# Side-chain swaps in a minibinder against mammalian ependymin-related protein 1

A binder at this site had to cover aromatic and aliphatic side chains on the target's strands while accommodating the acids and amides around them, which give up water at a cost. The target was mammalian ependymin-related protein 1 from Mollusca, possibly a single domain of it, and the binder was a 65-residue miniprotein. Every structure and binding outcome described here was computed rather than measured.

Target sequence: MKYLLLALTVTAVAGQLPLPCTSPRQFESRFARFDREKNFQEFAKVSYDEDQKRVREIEEVAIGSTKDYYDVLYLHNIGIEYRFNLRTRKCNVTTISKTFIPFSVPGFAKFAGQGNIGVAGFTNEHVDIQLFEGKTPEGHPLFISVTSPDCFPVNFGYYSPTVGYDHRNFYDVTVGIRDPNVFIPPSECIQ

Starting binder: MTDEEFFEKMKKKAEEIAEKYGYDKIEPISGTTINGNFYVTIFIIKYDEDGNFVEAEQLLFRKRR

In silico complex, binder last:
Amino acid sequence: MKYLLLALTVTAVAGQLPLPCTSPRQFESRFARFDREKNFQEFAKVSYDEDQKRVREIEEVAIGSTKDYYDVLYLHNIGIEYRFNLRTRKCNVTTISKTFIPFSVPGFAKFAGQGNIGVAGFTNEHVDIQLFEGKTPEGHPLFISVTSPDCFPVNFGYYSPTVGYDHRNFYDVTVGIRDPNVFIPPSECIQ
Amino acid sequence: MTDEEFFEKMKKKAEEIAEKYGYDKIEPISGTTINGNFYVTIFIIKYDEDGNFVEAEQLLFRKRR
């Protein structure tokens, strides 16, 4: 009984499987990440722009009892990551070596199931979820779950030998980017 | 029921689940409206005696119109 209810059942008729829905290509949200083996948890606010391959994350990262706070900007089109530590006020500017991996349903994704997320026995408050499977541009397994019918991201994950397992749980999703200036690096990162 | 009443109802359900299954924390908790539908997201998180992360579950609820 370590895990609370997540019911996912596959019900499909051949030739009538749901096609990938169109998830937002620009959104803002929060997400959570957990990794027991690394004693790691992260809570973040994200601004995501798939068309220009830009991601801004304001991160609270915990490893054990130690917390740190980062303002991170990924500009994949120029290959640069700005990582500003909000506690120390120091910025690391590095080259992005990884291919951009979209937080969206890939067009070639396969429907892998549908279900709901909620409390067993209290069905009036459940949320219908569709799960899609695909591959990263480098050919590594990925999955994404989305709300149905709204097609908003809920869970996203992939595995690669260099990154390991990266699993994100999205919430507070809003479509679009409210302030495009979120993609300008902090002044501490310029110079 | 109002979005605020639904939020508090789902928070109470999460507290009951956390107590039943031995979870220590029910945060983050957030309410948001997407396409006219009000959603509540709650994480229930378990830590060991030293404060190390053990496990978490995401609870997601939608208010019916």

Each mutant was made from the incumbent, the best design up to that point, and compared with it. Swaps always refer to binder residues.

## 1. I17A/G31K

In the starting binder, helix residue I17 grazed target V119, and G31 on the first strand grazed target D172. The double mutant ranked better and became the incumbent.

A17 now rested against target V119, as did binder L59, while K31 remained marginal to target D172. Binder F61 gained contact with target F122, and binder F53 lost target D35. The smaller alanine may have let the target loop settle closer, but neither swap was tested alone.

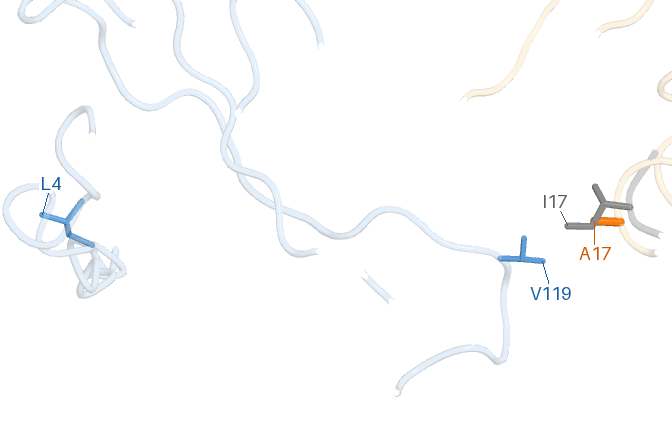
I17A beside target L4 and V119, with the old side chain gray, the new one orange and target residues blue. These views use one predicted model apiece and draw its polar contacts as dashes; the text follows the consensus of the predictions, so the two can differ.

## 2. I34K/R62H

I34, on the first strand, lay against target D150 and F152, and R62, on the third, shared a backbone hydrogen bond with target E125. Together the swaps were predicted to weaken binding greatly.

The mutant could not be placed reliably on the target. Putting a charge into a hydrophobic contact was a plausible cause, though the histidine may also have contributed.

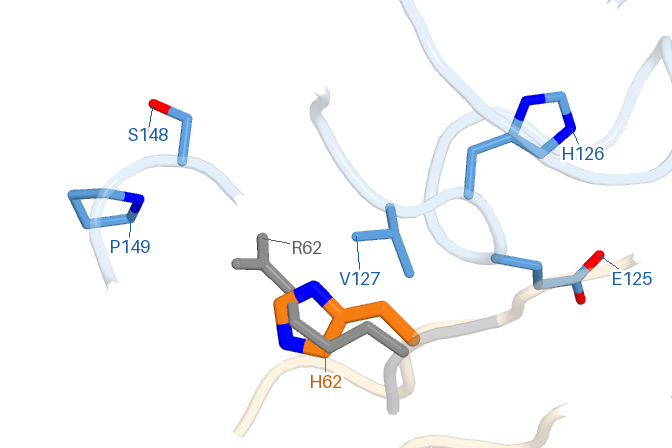
R62H with target E125, H126, V127, S148 and P149.

## 3. R64K

Loop residue R64 leaned on target N124 and hydrogen-bonded to its backbone. The ranking hardly moved with lysine, and the incumbent stayed.

K64 only brushed target N124, which suggested that the arginine's hydrogen bond contributed little.

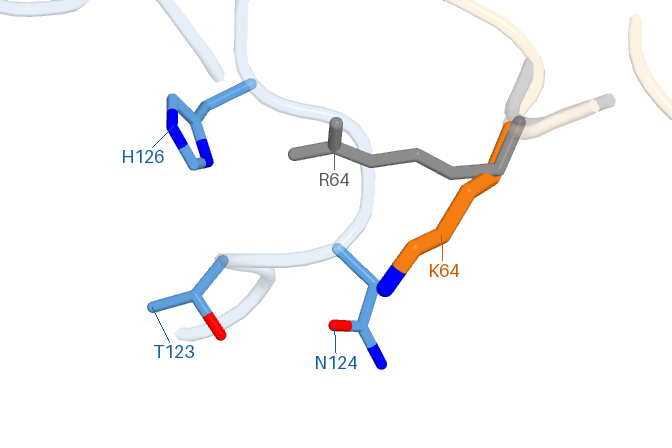
R64K near target T123, N124 and H126.

## 4. K31H

K31, on the first strand, made only glancing contact with target D172. This mutant ranked worse and was dropped.

H31 was just as peripheral, and binder R64 lost its bond to the target N124 backbone, a loss tolerated in mutant 3. Lysine's charge may suit the nearby acid, but the contacts did not explain the result.

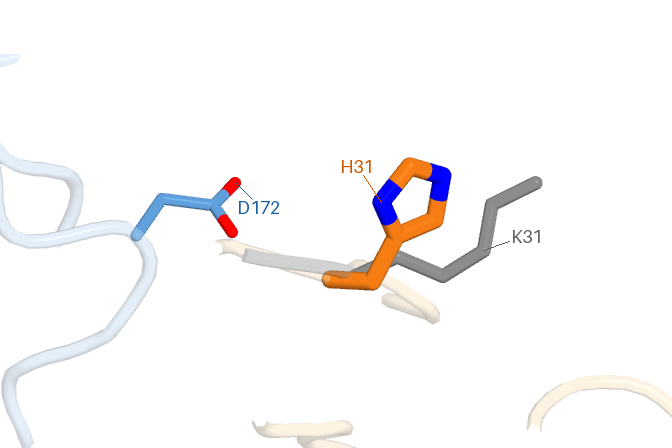
K31H next to target D172.

## 5. T32N

T32, also on the first strand, sat against target D172. Asparagine was predicted to strengthen binding and was carried forward.

N32 kept that contact and added a hydrogen bond to the backbone of target V173. Its amide probably reached a partner that threonine's shorter side chain could not.

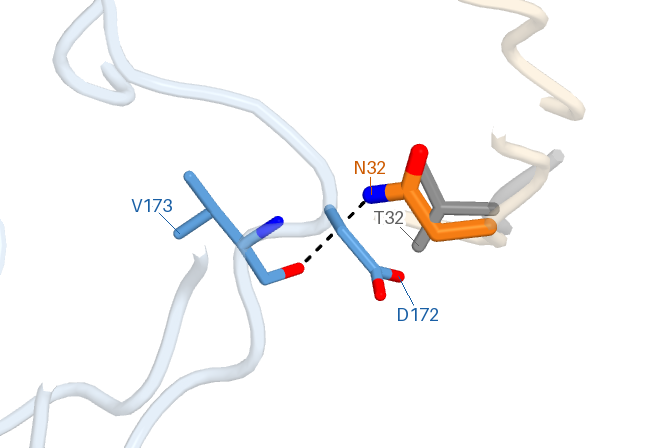
T32N with target D172 and V173.

## 6. Q58R

From the third strand, Q58 hydrogen-bonded to target N155 and the backbone of target F170. The swap was predicted to impair binding, so glutamine stayed.

R58 kept those bonds and added others to target N169 and the V154 backbone. However, binder Y47 and F53 no longer packed against target Q41, and binder R64 lost its hydrogen bond. Fitting the bulkier arginine may have shifted the binder at the expense of distant contacts.

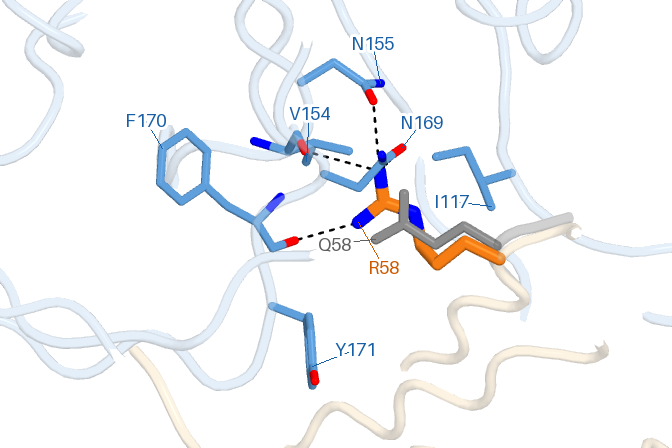
Q58R among target I117, V154, N155, N169, F170 and Y171.

## 7. Y39F

Y39, on the second strand, touched target V127 and hydrogen-bonded to target D150. Without the hydroxyl, the design ranked far worse.

F39 still met target V127, but the bond to target D150 vanished, as did the one from binder N37. The hydroxyl apparently supported a polar network around that carboxylate.

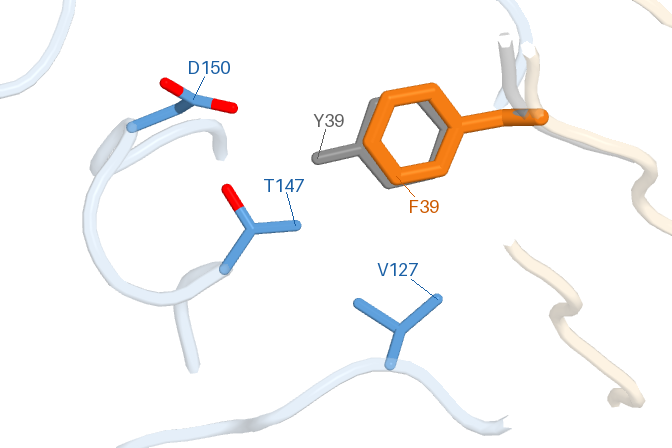
Y39F with target V127, T147 and D150.

## 8. Y47I/F53S

Y47, on the second strand, lay against target Q41 and hydrogen-bonded to it. Loop residue F53 contacted target F34, R36 and Q41, and its backbone bonded to target N39. The pair was predicted to impair binding severely.

No trustworthy binding arrangement emerged. Removing both rings probably stripped packing from this end of the interface, though their separate roles were unresolved.

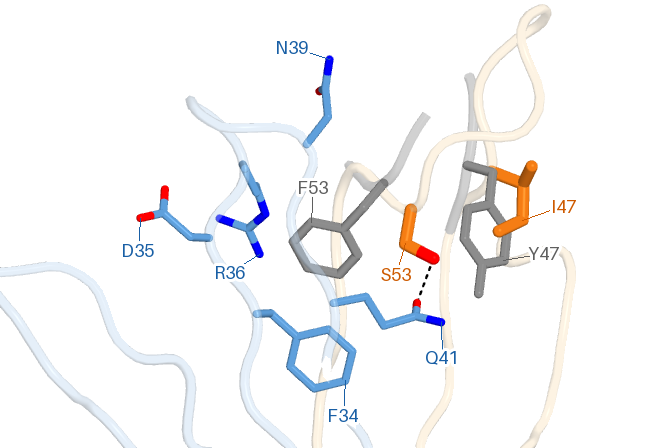
Y47I/F53S with target F34, D35, R36, N39 and Q41.

## 9. I45R

I45, on the second strand, touched target F34. The arginine mutant ranked better and took over as incumbent.

R45 retained target F34, reached target F43 and hydrogen-bonded to target Q41. Arginine likely suited this mixed patch because its long stem can lie along rings while its tip finds an amide.

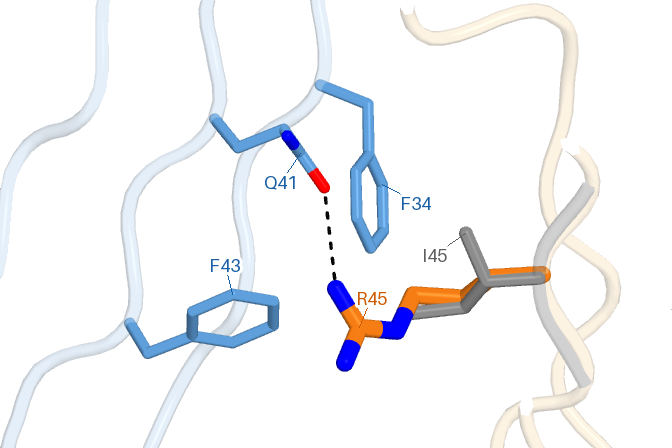
I45R beside target F34, Q41 and F43.

## 10. R64K

In the new incumbent, R64 still contacted target N124 and bonded to its backbone. Lysine left predicted binding essentially unchanged and was not adopted.

Once again K64 merely skimmed target N124, consistent with a dispensable contact at the binder's tail.

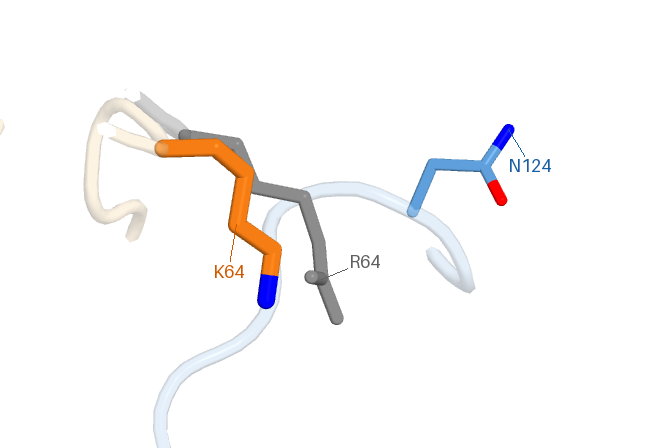
R64K next to target N124.

## 11. P28S

P28, in the loop before the first strand, nestled against target F43 and Y171. With serine there, the design ranked far worse.

The mutant's position on the target was uncertain. Proline offers aromatic rings a nonpolar surface and also stiffens the backbone, so losing either property could have mattered.

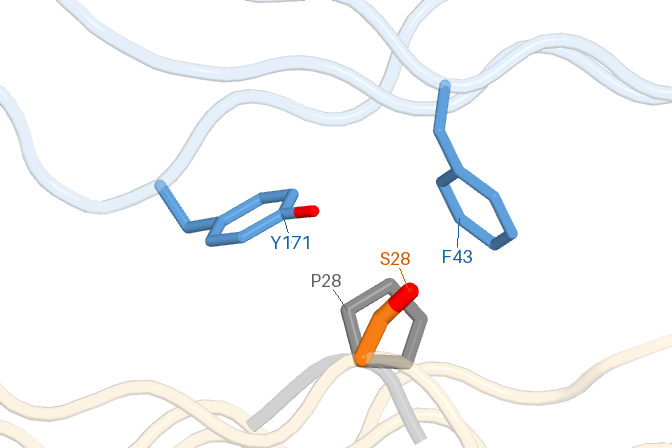
P28S with target F43 and Y171.

## 12. N32A/R64K

N32 touched target D172 and bonded to the V173 backbone, while R64 engaged target N124. This combination was predicted to weaken binding sharply.

A32 still met target D172 but made no hydrogen bond, and K64 scarcely reached target N124. Binder I34 and N35 lost contact with target D150, and gains elsewhere, including a bond from binder S30 to target D172, did not compensate. Since R64K alone had been neutral, N32A was the likelier cause.

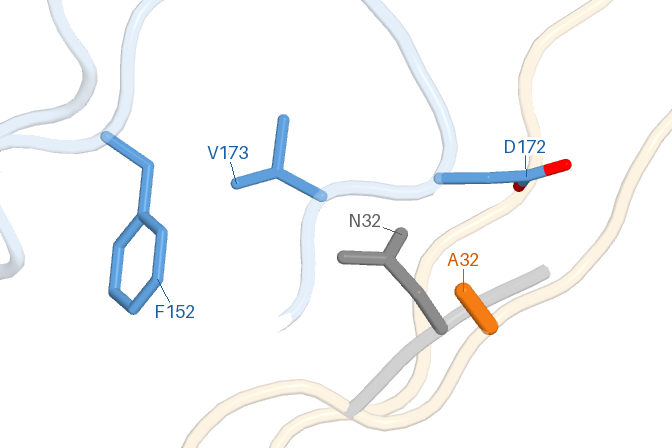
N32A near target F152, D172 and V173.

## 13. N32S

Here only N32 changed, the residue lying against target D172 and bonded to the V173 backbone. The serine mutant ranked far worse.

S32 lacked the bond and hardly reached target D172. Binder I34 parted from target D150 and V173, and binder Y39 from target F152. Like threonine and alanine, serine seemed too short to do asparagine's job.

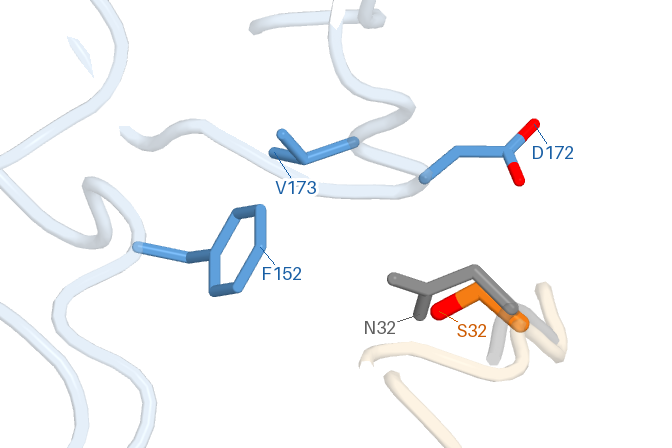
N32S with target F152, D172 and V173.

## 14. F43L/R62M

Binder F43, on the second strand, sat among target A32, F34, N169 and Y171, and R62 paired through its backbone with target E125. The swaps were predicted to impair binding and were discarded.

L43 reached only target F34, whereas M62 preserved the backbone bond. Binder I34 also lost target V173, and binder F61 lost target E125. The missing ring offered a reasonable explanation, but no mutant isolated it.

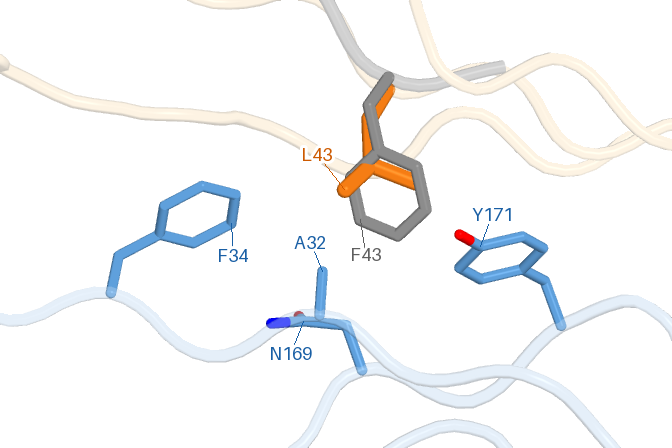
F43L among target A32, F34, N169 and Y171.

## 15. I34R

By now I34 was in contact with target D150, F152 and V173. Arginine ranked worse, leaving the incumbent in place.

R34 kept only target F152. Binder N35 and N37 lost their bonds to target D150, and binder S30 drew away from target D172. Despite the nearby acid, no salt bridge formed. A long cation probably fitted poorly here, consistent with the lysine in mutant 2.

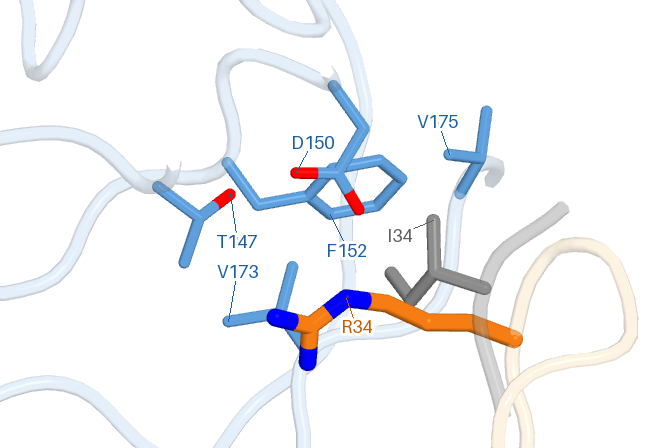
I34R with target T147, D150, F152, V173 and V175.

## The final design and what the target favored

The best design carried I17A/G31K/T32N/I45R. It ranked far better than the start, and its interface was predicted with confidence.

Final binder: MTDEEFFEKMKKKAEEAAEKYGYDKIEPISKNTINGNFYVTIFIRKYDEDGNFVEAEQLLFRKRR

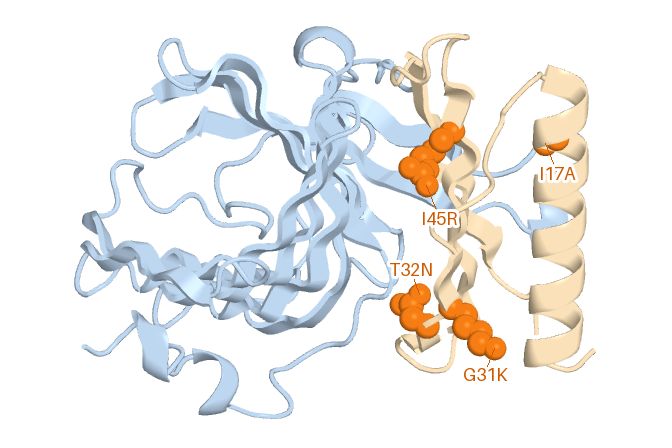
The final complex, with the target pale blue, the binder pale orange and side chains that differ from the start as orange spheres.

Against the target's aromatic patch of F34, F43 and Y171, the predictions favored proline at binder position 28 and arginine at 45. Rings at binder 43, 47 and 53 also appeared useful, as did alanine at 17, though that evidence came from paired swaps.

The polar sites favored side chains with the proper reach: binder N32 for the target V173 backbone, binder Y39 for target D150, and binder Q58 for target N155 and the F170 backbone. Binder position 34 did best with hydrophobic isoleucine, 31 preferred lysine to histidine, and 64 accepted lysine or arginine.

The predictions argued against serine at binder 28, short side chains at 32, removing the hydroxyl at 39, and long cations at 34 or 58, even where a nearby acid or extra hydrogen bonds made them look attractive.